Substitutions in a minibinder against a 4-vinyl reductase domain protein

The target is a 4-vinyl reductase (4VR) domain-containing protein from Burkholderiaceae, possibly one domain of it: MTTVAATLDAPLAQRLVFDTQRGEVRDHDRRYLLMRPDVLMGTLRLLDDEMRACVLAAFAESAAVHGQRSILAYAAGLGPDAGDALLDLIRRTSPALGWGCWEIERRGDALALAVTNSPFAAGYGPAIQPVCAPIAGIFRTIAEAVLAGPVQAEETTCAAVGGHATCRFVARPVPKECHHD

The starting design is a 67-residue minibinder: SYEDALKFYLNILKYIESKGQISEEGERLIKEAERALKSGSEEAYKRVIREVKEYIRRHVAEMDRNQ

Predicted starting complex, target first:
Amino acid sequence: MTTVAATLDAPLAQRLVFDTQRGEVRDHDRRYLLMRPDVLMGTLRLLDDEMRACVLAAFAESAAVHGQRSILAYAAGLGPDAGDALLDLIRRTSPALGWGCWEIERRGDALALAVTNSPFAAGYGPAIQPVCAPIAGIFRTIAEAVLAGPVQAEETTCAAVGGHATCRFVARPVPKECHHD
Amino acid sequence: SYEDALKFYLNILKYIESKGQISEEGERLIKEAERALKSGSEEAYKRVIREVKEYIRRHVAEMDRNQ
Repeated sequence: MTTVAATLDAPLAQRLVFDTQRGEVRDHDRRYLLMRPDVLMGTLRLLDDEMRACVLAAFAESAAVHGQRSILAYAAGLGPDAGDALLDLIRRTSPALGWGCWEIERRGDALALAVTNSPFAAGYGPAIQPVCAPIAGIFRTIAEAVLAGPVQAEETTCAAVGGHATCRFVARPVPKECHHD
Repeated sequence: SYEDALKFYLNILKYIESKGQISEEGERLIKEAERALKSGSEEAYKRVIREVKEYIRRHVAEMDRNQ
């Protein structure tokens, strides 16, 4: 019974398979890798301001695009409490991947996200602007799914700026013009 | 509740639609979900939820193949 229970409800950390013969880390058909945050984010510190902004934007977009598939796959597997279960699954998954601890809440027509211990802020070090682009990208996709339409997401507070422990993000619906005439 | 779940899946379909990725089947499922919500029938909720989940699974599989 232990094996069946583990496969049905097992946390991500228990599902990960480290295949040392192939040099792979997987959760079923989803491949992961382990990378030091300072190696990753240190790359951005080496760029001039223009290139850094471009790479951060691309990083956010890549996270949003590839997060889309994961969010839809999770949604397809949920039961009758799908909305709450999706946010709970995200909350459990982020710390298991080392992406910090996430808290998401609805605020009117928007979503708010608080992340403690972001690896992107920690890996980048002191900054003058927010640097947690991959989180902003994934959060945009989560919010688009939850709010059922295009949203704009931004990091409003970053732990790398001013030494805060928490990064904060807001996602709001993009206003639409109605062209009836 | 099944009503809440159907509302959630309707939102997922509308999200796919907002990305320009909805198919003709997906558009029909949006209408079916709205009709089921108006009907108040738990059996309609369950049926449409099942169909939408299957549609989403196929959509994800298509995303994997088409890049």

The site is a largely helical surface where target Leu72 lies among Ala75, Ala76 and Ala145, bordered by loops and the polar Gln68, Arg69 and Glu144. The binder covers it with helices 1 and 3. All structures and outcomes here are computed predictions, not experimental measurements. Each design modifies the current lead, initially the starting design.

1. Ser1Leu/Ile12Leu/Ser18Asn/Asp64Glu changes two peripheral serines, an isoleucine against target Ala75 and Ala145, and an aspartate salt-bridged to target Arg69. From what the model says, the combination likely diminishes binding, and it is dropped. Binder Leu12 loses target Ala75, while binder Glu64 gives up the salt bridge and approaches target Asp29. Looser packing and repulsion between the acids may both contribute.

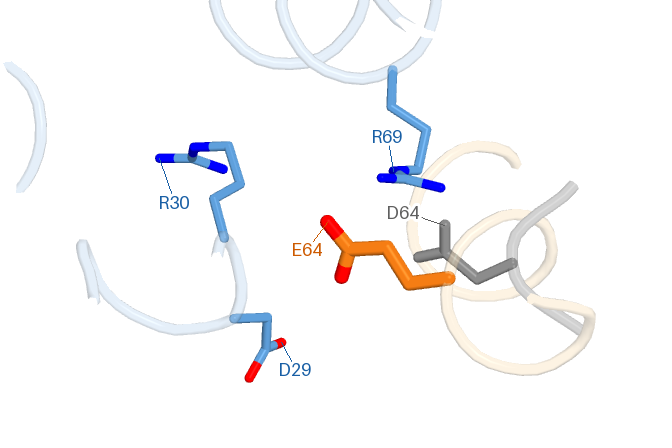
Asp64Glu beside target Asp29, Arg30 and Arg69, with the old side chain gray, the new one orange and target residues blue. These views use one predicted model apiece and draw its polar contacts as dashes; the text goes by what most predictions agree on, which may be fewer bonds.

2. Ala5Tyr/Lys14Ile/Tyr15Lys/Met63Thr replaces two marginal contacts, a tyrosine spanning target Gln68, Leu72, Glu144 and Ala145, and a methionine on target Gln68 and Arg69. The predicted effect on binding is strongly negative, so the starting design stays. No reliable bound arrangement emerges. Losing the broad ring at binder position 15 is a plausible cause, although it is not isolated.

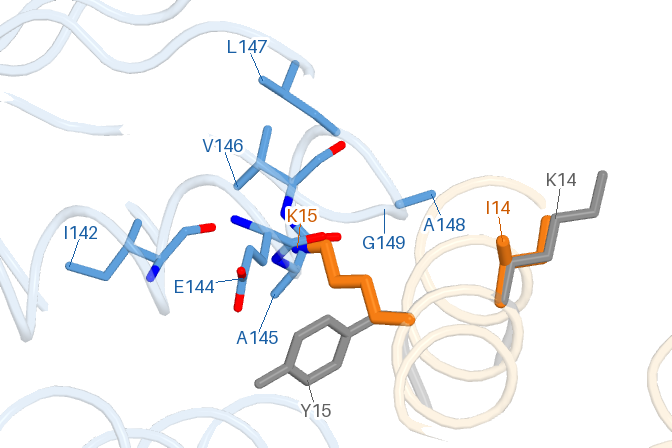
Tyr15Lys and Lys14Ile, laid onto the earlier pose, near target Glu144, Ala145 and Ala148.

3. Tyr9Ser/Lys53Ile alters side chains that hydrogen-bond to the target backbone at Ala75 and Leu78, respectively; the tyrosine also covers target Ala75 and Ala82. Versus the current lead, this design is predicted to bind far worse and is discarded. Its placement is uncertain, but serine is probably too short to keep one bond, and an isoleucine side chain cannot make the other.

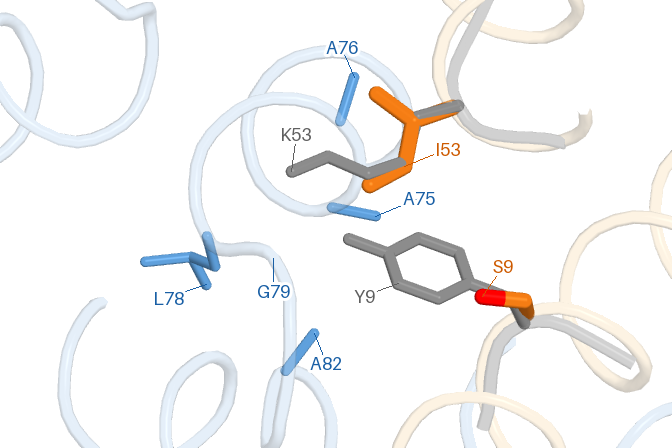
Lys53Ile and Tyr9Ser near target Ala75, Leu78 and Ala82.

4. Tyr15Trp enlarges the ring lying across target Gln68, Leu72, Glu144 and Ala145. The model indicates that it likely enhances binding, and this design becomes the current lead. Tryptophan keeps those neighbors, reaches target Ile71 and Thr141, and hydrogen-bonds to target Glu144. The indole apparently fills this space more completely while offering a donor to its polar rim.

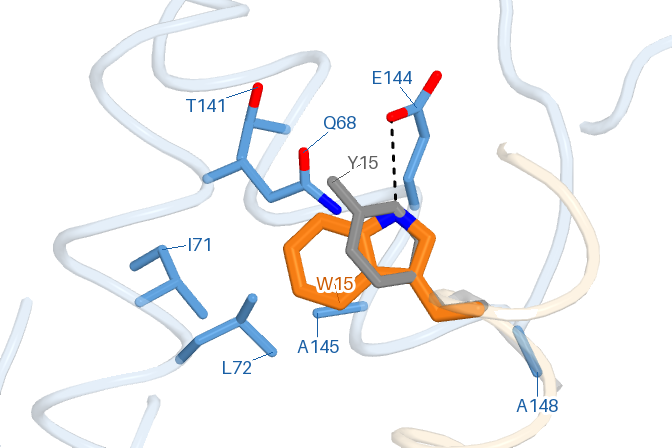
Tyr15Trp among target Gln68, Ile71, Leu72, Thr141, Glu144 and Ala145.

5. Leu6Ala/Trp15Phe/Ser18Leu/Glu34Arg changes that tryptophan, a serine grazing target Gly149, and two residues outside the interface. The computed effect on binding is positive, and all four substitutions are carried forward. Binder Phe15 loses target Ile71 and the hydrogen bond, but binder Leu18 now rests on target Glu144, Gly149 and Pro150. Nearby, binder Asn11 and Lys14 gain contacts, while binder Ala5, Phe8 and Tyr9 lose some. Leucine's added nonpolar surface may outweigh the losses, though no substitution can be credited alone.

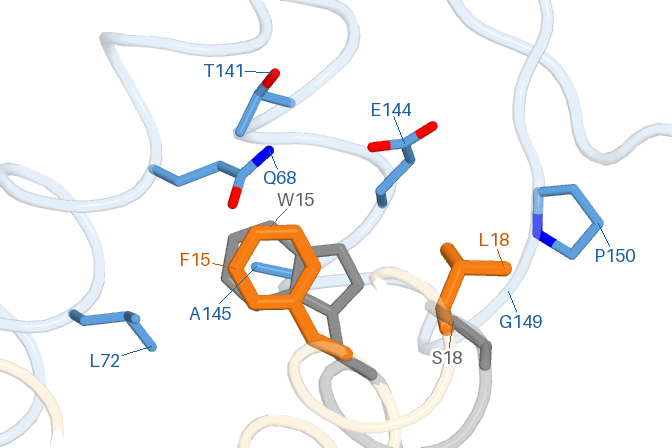
Trp15Phe and Ser18Leu with target Leu72, Thr141, Glu144, Gly149 and Pro150.

6. Glu17Arg reverses the charge of a helix 1 residue with no lasting target contact. It is predicted to bind about as well as the current lead and is not kept. Arginine also finds no partner, which probably explains the indifference.

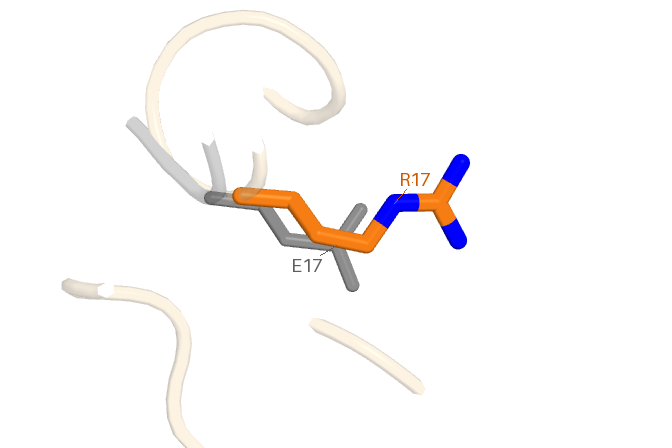
Glu17Arg, with no target residue close enough to draw.

7. Lys53Val/Ile56Trp/Arg57Ala/His59Tyr remodels helix 3. The lysine and arginine hydrogen-bond to the target backbone at Leu78 and Ala76, the isoleucine meets target Leu72 and Ala76, and the histidine brushes that leucine. According to the model, binding likely diminishes greatly, and the current lead stands. No convincing complex forms. Two donors are gone, and tryptophan may be too bulky for the isoleucine's space.

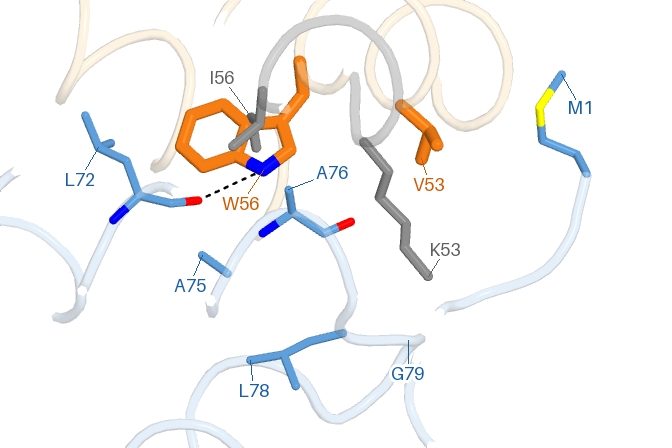
Ile56Trp and Lys53Val near target Leu72, Ala76 and Leu78.

8. Ser1Lys/Tyr2Ile/Lys19His/Gln67Trp changes two residues beside target Pro80, a free terminal glutamine, and a lysine that touches target Gln68 and forms a salt bridge with target Glu144. The predicted effect is strongly negative, and the design is dropped. Binder His19 offers a hydrogen bond in place of the salt bridge, binder Ile2 only grazes the proline, and binder Gln21 loses its hydrogen bond to target Gln68. These losses may add up, but do not clearly explain so large a decline.

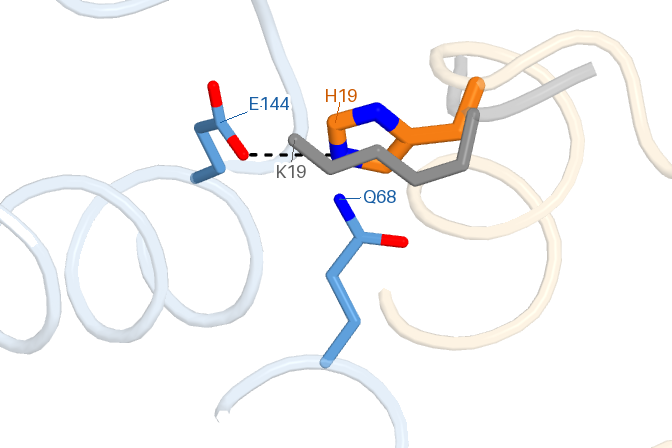
Lys19His beside target Gln68 and Glu144.

9. Glu17Arg/Val60Ile pairs the earlier charge reversal with enlargement of a valine on target Arg69 and Leu72. This design is predicted to bind better than the current lead and replaces it. Binder Ile60 keeps both contacts and adds target Ala73, while binder Arg17 remains free. Because Glu17Arg alone is neutral in design 6, the gain probably comes from isoleucine's extra carbon filling a small gap.

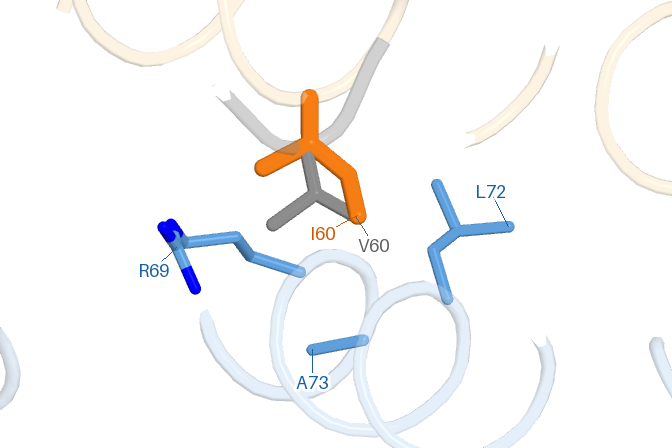
Val60Ile against target Arg69, Leu72 and Ala73.

10. Tyr9His/Phe15Met exchanges the ring on target Ala75 and Ala82 and the ring on target Gln68, Leu72, Thr141, Glu144 and Ala145. From what the model says, the pair likely diminishes binding, and neither is kept. Binder His9 preserves the backbone hydrogen bond but loses the packing, and binder Met15 no longer reaches target Gln68 or Thr141. Broad aromatic surface seems to matter at one or both positions.

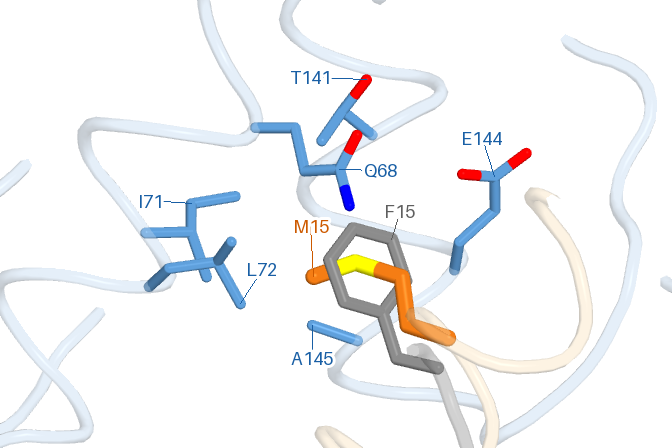
Phe15Met among target Gln68, Leu72, Thr141, Glu144 and Ala145.

11. Ala5Glu/Asn11Tyr/Arg34Glu/Arg57Glu replaces an alanine skimming target Pro80 and Ala82, an asparagine on target Ala148, a noncontacting arginine, and the arginine bonded to the target backbone at Ala76. The computed effect is strongly negative, leaving the current lead unchanged. Without a dependable bound structure, the lost donor, crowding by tyrosine and added negative charge all remain possible causes.

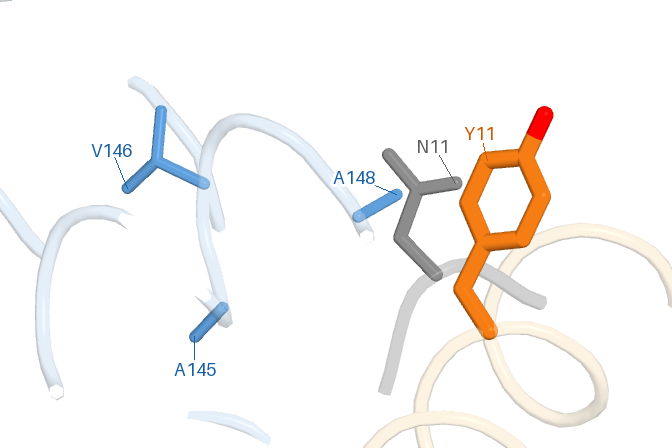
Asn11Tyr near target Ala145, Val146 and Ala148.

12. Phe8Trp/Tyr9Arg/Leu18Ala/His59Arg alters a phenylalanine nestled among target Ala75, Leu78, Ala82, Gly83 and Leu86, along with the tyrosine bonded to target Ala75, the leucine by target Pro150 and the histidine near target Leu72. Versus the current lead, it is expected to bind far worse and is discarded. The model cannot settle on a placement. Tryptophan may overfill its space while arginine and alanine remove useful packing.

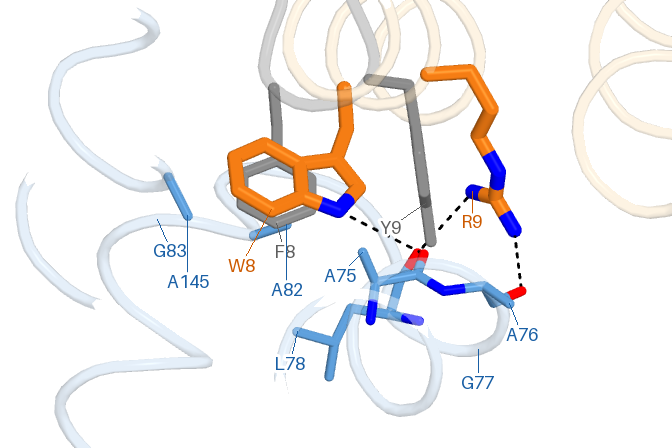
Phe8Trp and Tyr9Arg near target Ala75, Leu78, Ala82 and Gly83.

13. Lys38Arg changes a helix 2 residue away from the interface. The model suggests that it likely has no appreciable effect on binding, and it is not retained. Arginine keeps the charge and makes no steady contact. Binder Lys19 is no longer close to the like-charged target Arg140, without evident benefit.

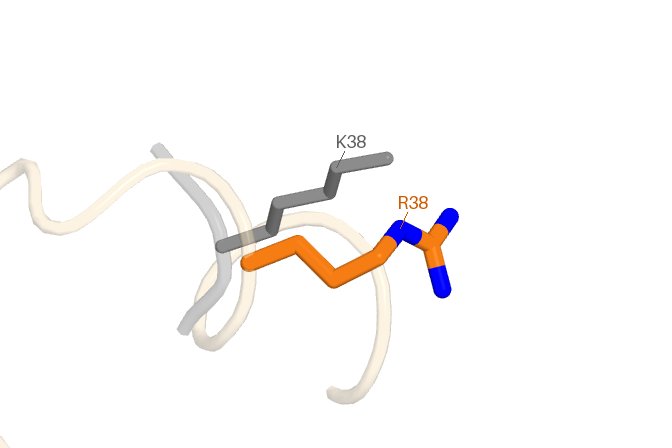
Lys38Arg, with no target residue in drawing range.

14. Glu54Ala shortens a helix 3 side chain that does not engage the target. The predicted effect is roughly neutral, so the current lead stays. Alanine likewise lacks a partner, and a new contact between binder Met63 and target Leu72 apparently adds little.

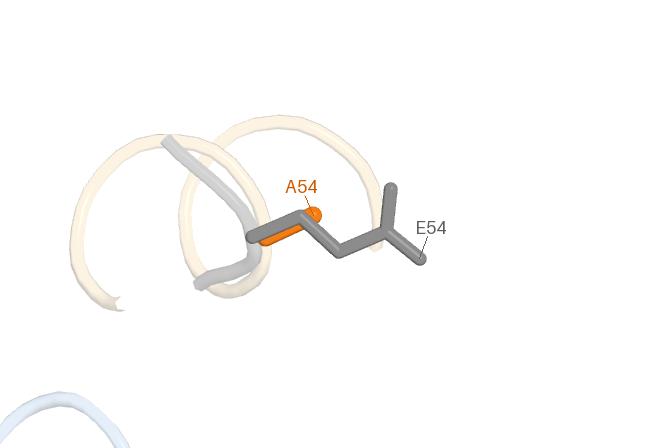
Glu54Ala, with no target residue near enough to show.

15. Asn11Phe/Ile60Tyr puts rings in place of the asparagine on target Ala148 and the isoleucine on target Arg69, Leu72 and Ala73. It is predicted to bind far worse than the current lead and is set aside. No trustworthy complex results. Either ring may be too large; design 11, which also has a ring at binder position 11, fares similarly.

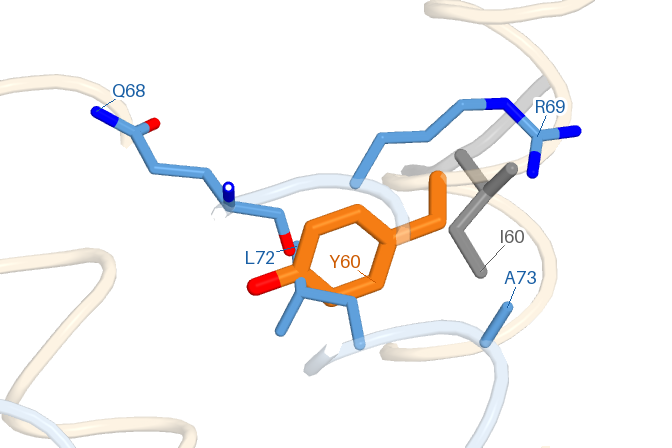
Ile60Tyr, laid onto the earlier pose, beside target Arg69, Leu72 and Ala73.

16. Ile12Arg replaces a hydrophobic side chain resting on target Ala75. From what the model says, it likely diminishes binding sharply, and isoleucine is retained. The binder has no well-defined position on the target, probably because this close, nonpolar contact accommodates neither arginine's length nor its charge.

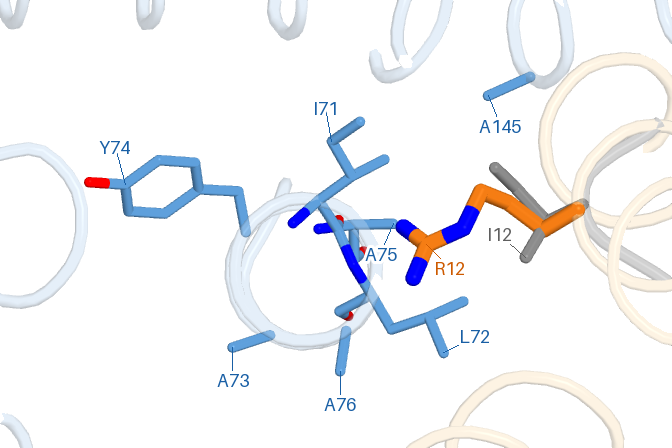
Ile12Arg, laid onto the earlier pose, near target Leu72, Ala75 and Ala145.

The best overall is design 9, which differs from the start by Leu6Ala/Tyr15Phe/Glu17Arg/Ser18Leu/Glu34Arg/Val60Ile. It is predicted to bind far better than the starting design, with a confidently modelled interface.

Its sequence is: SYEDAAKFYLNILKFIRLKGQISEEGERLIKEARRALKSGSEEAYKRVIREVKEYIRRHIAEMDRNQ

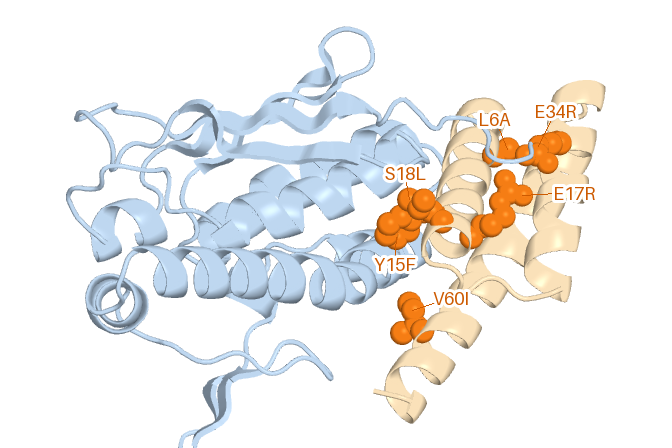
The final complex, with the target pale blue, the binder pale orange and side chains that differ from the start as orange spheres.

The predictions favor a closely fitted hydrophobic face with polar edges. On binder helix 1, this means Phe8 and Tyr9 over target Ala75 and Ala82, Ile12 on target Ala75, and phenylalanine or tryptophan at position 15 between target Leu72 and Ala145, with binder Leu18 extending toward target Pro150. On helix 3, it means binder Ile56 and Ile60 around target Leu72. The favored design also keeps hydrogen bonds from binder Tyr9, Lys53 and Arg57 to the target backbone, and salt bridges from binder Lys19 and Asp64 to target Glu144 and Arg69, respectively.

The clearest thing to avoid is arginine at binder position 12. Evidence from combined substitutions also argues against larger rings at binder position 8, any ring at 11, 56 or 60, nonaromatic residues at 15, and removal of the polar anchors. Single substitutions outside the interface make little predicted difference.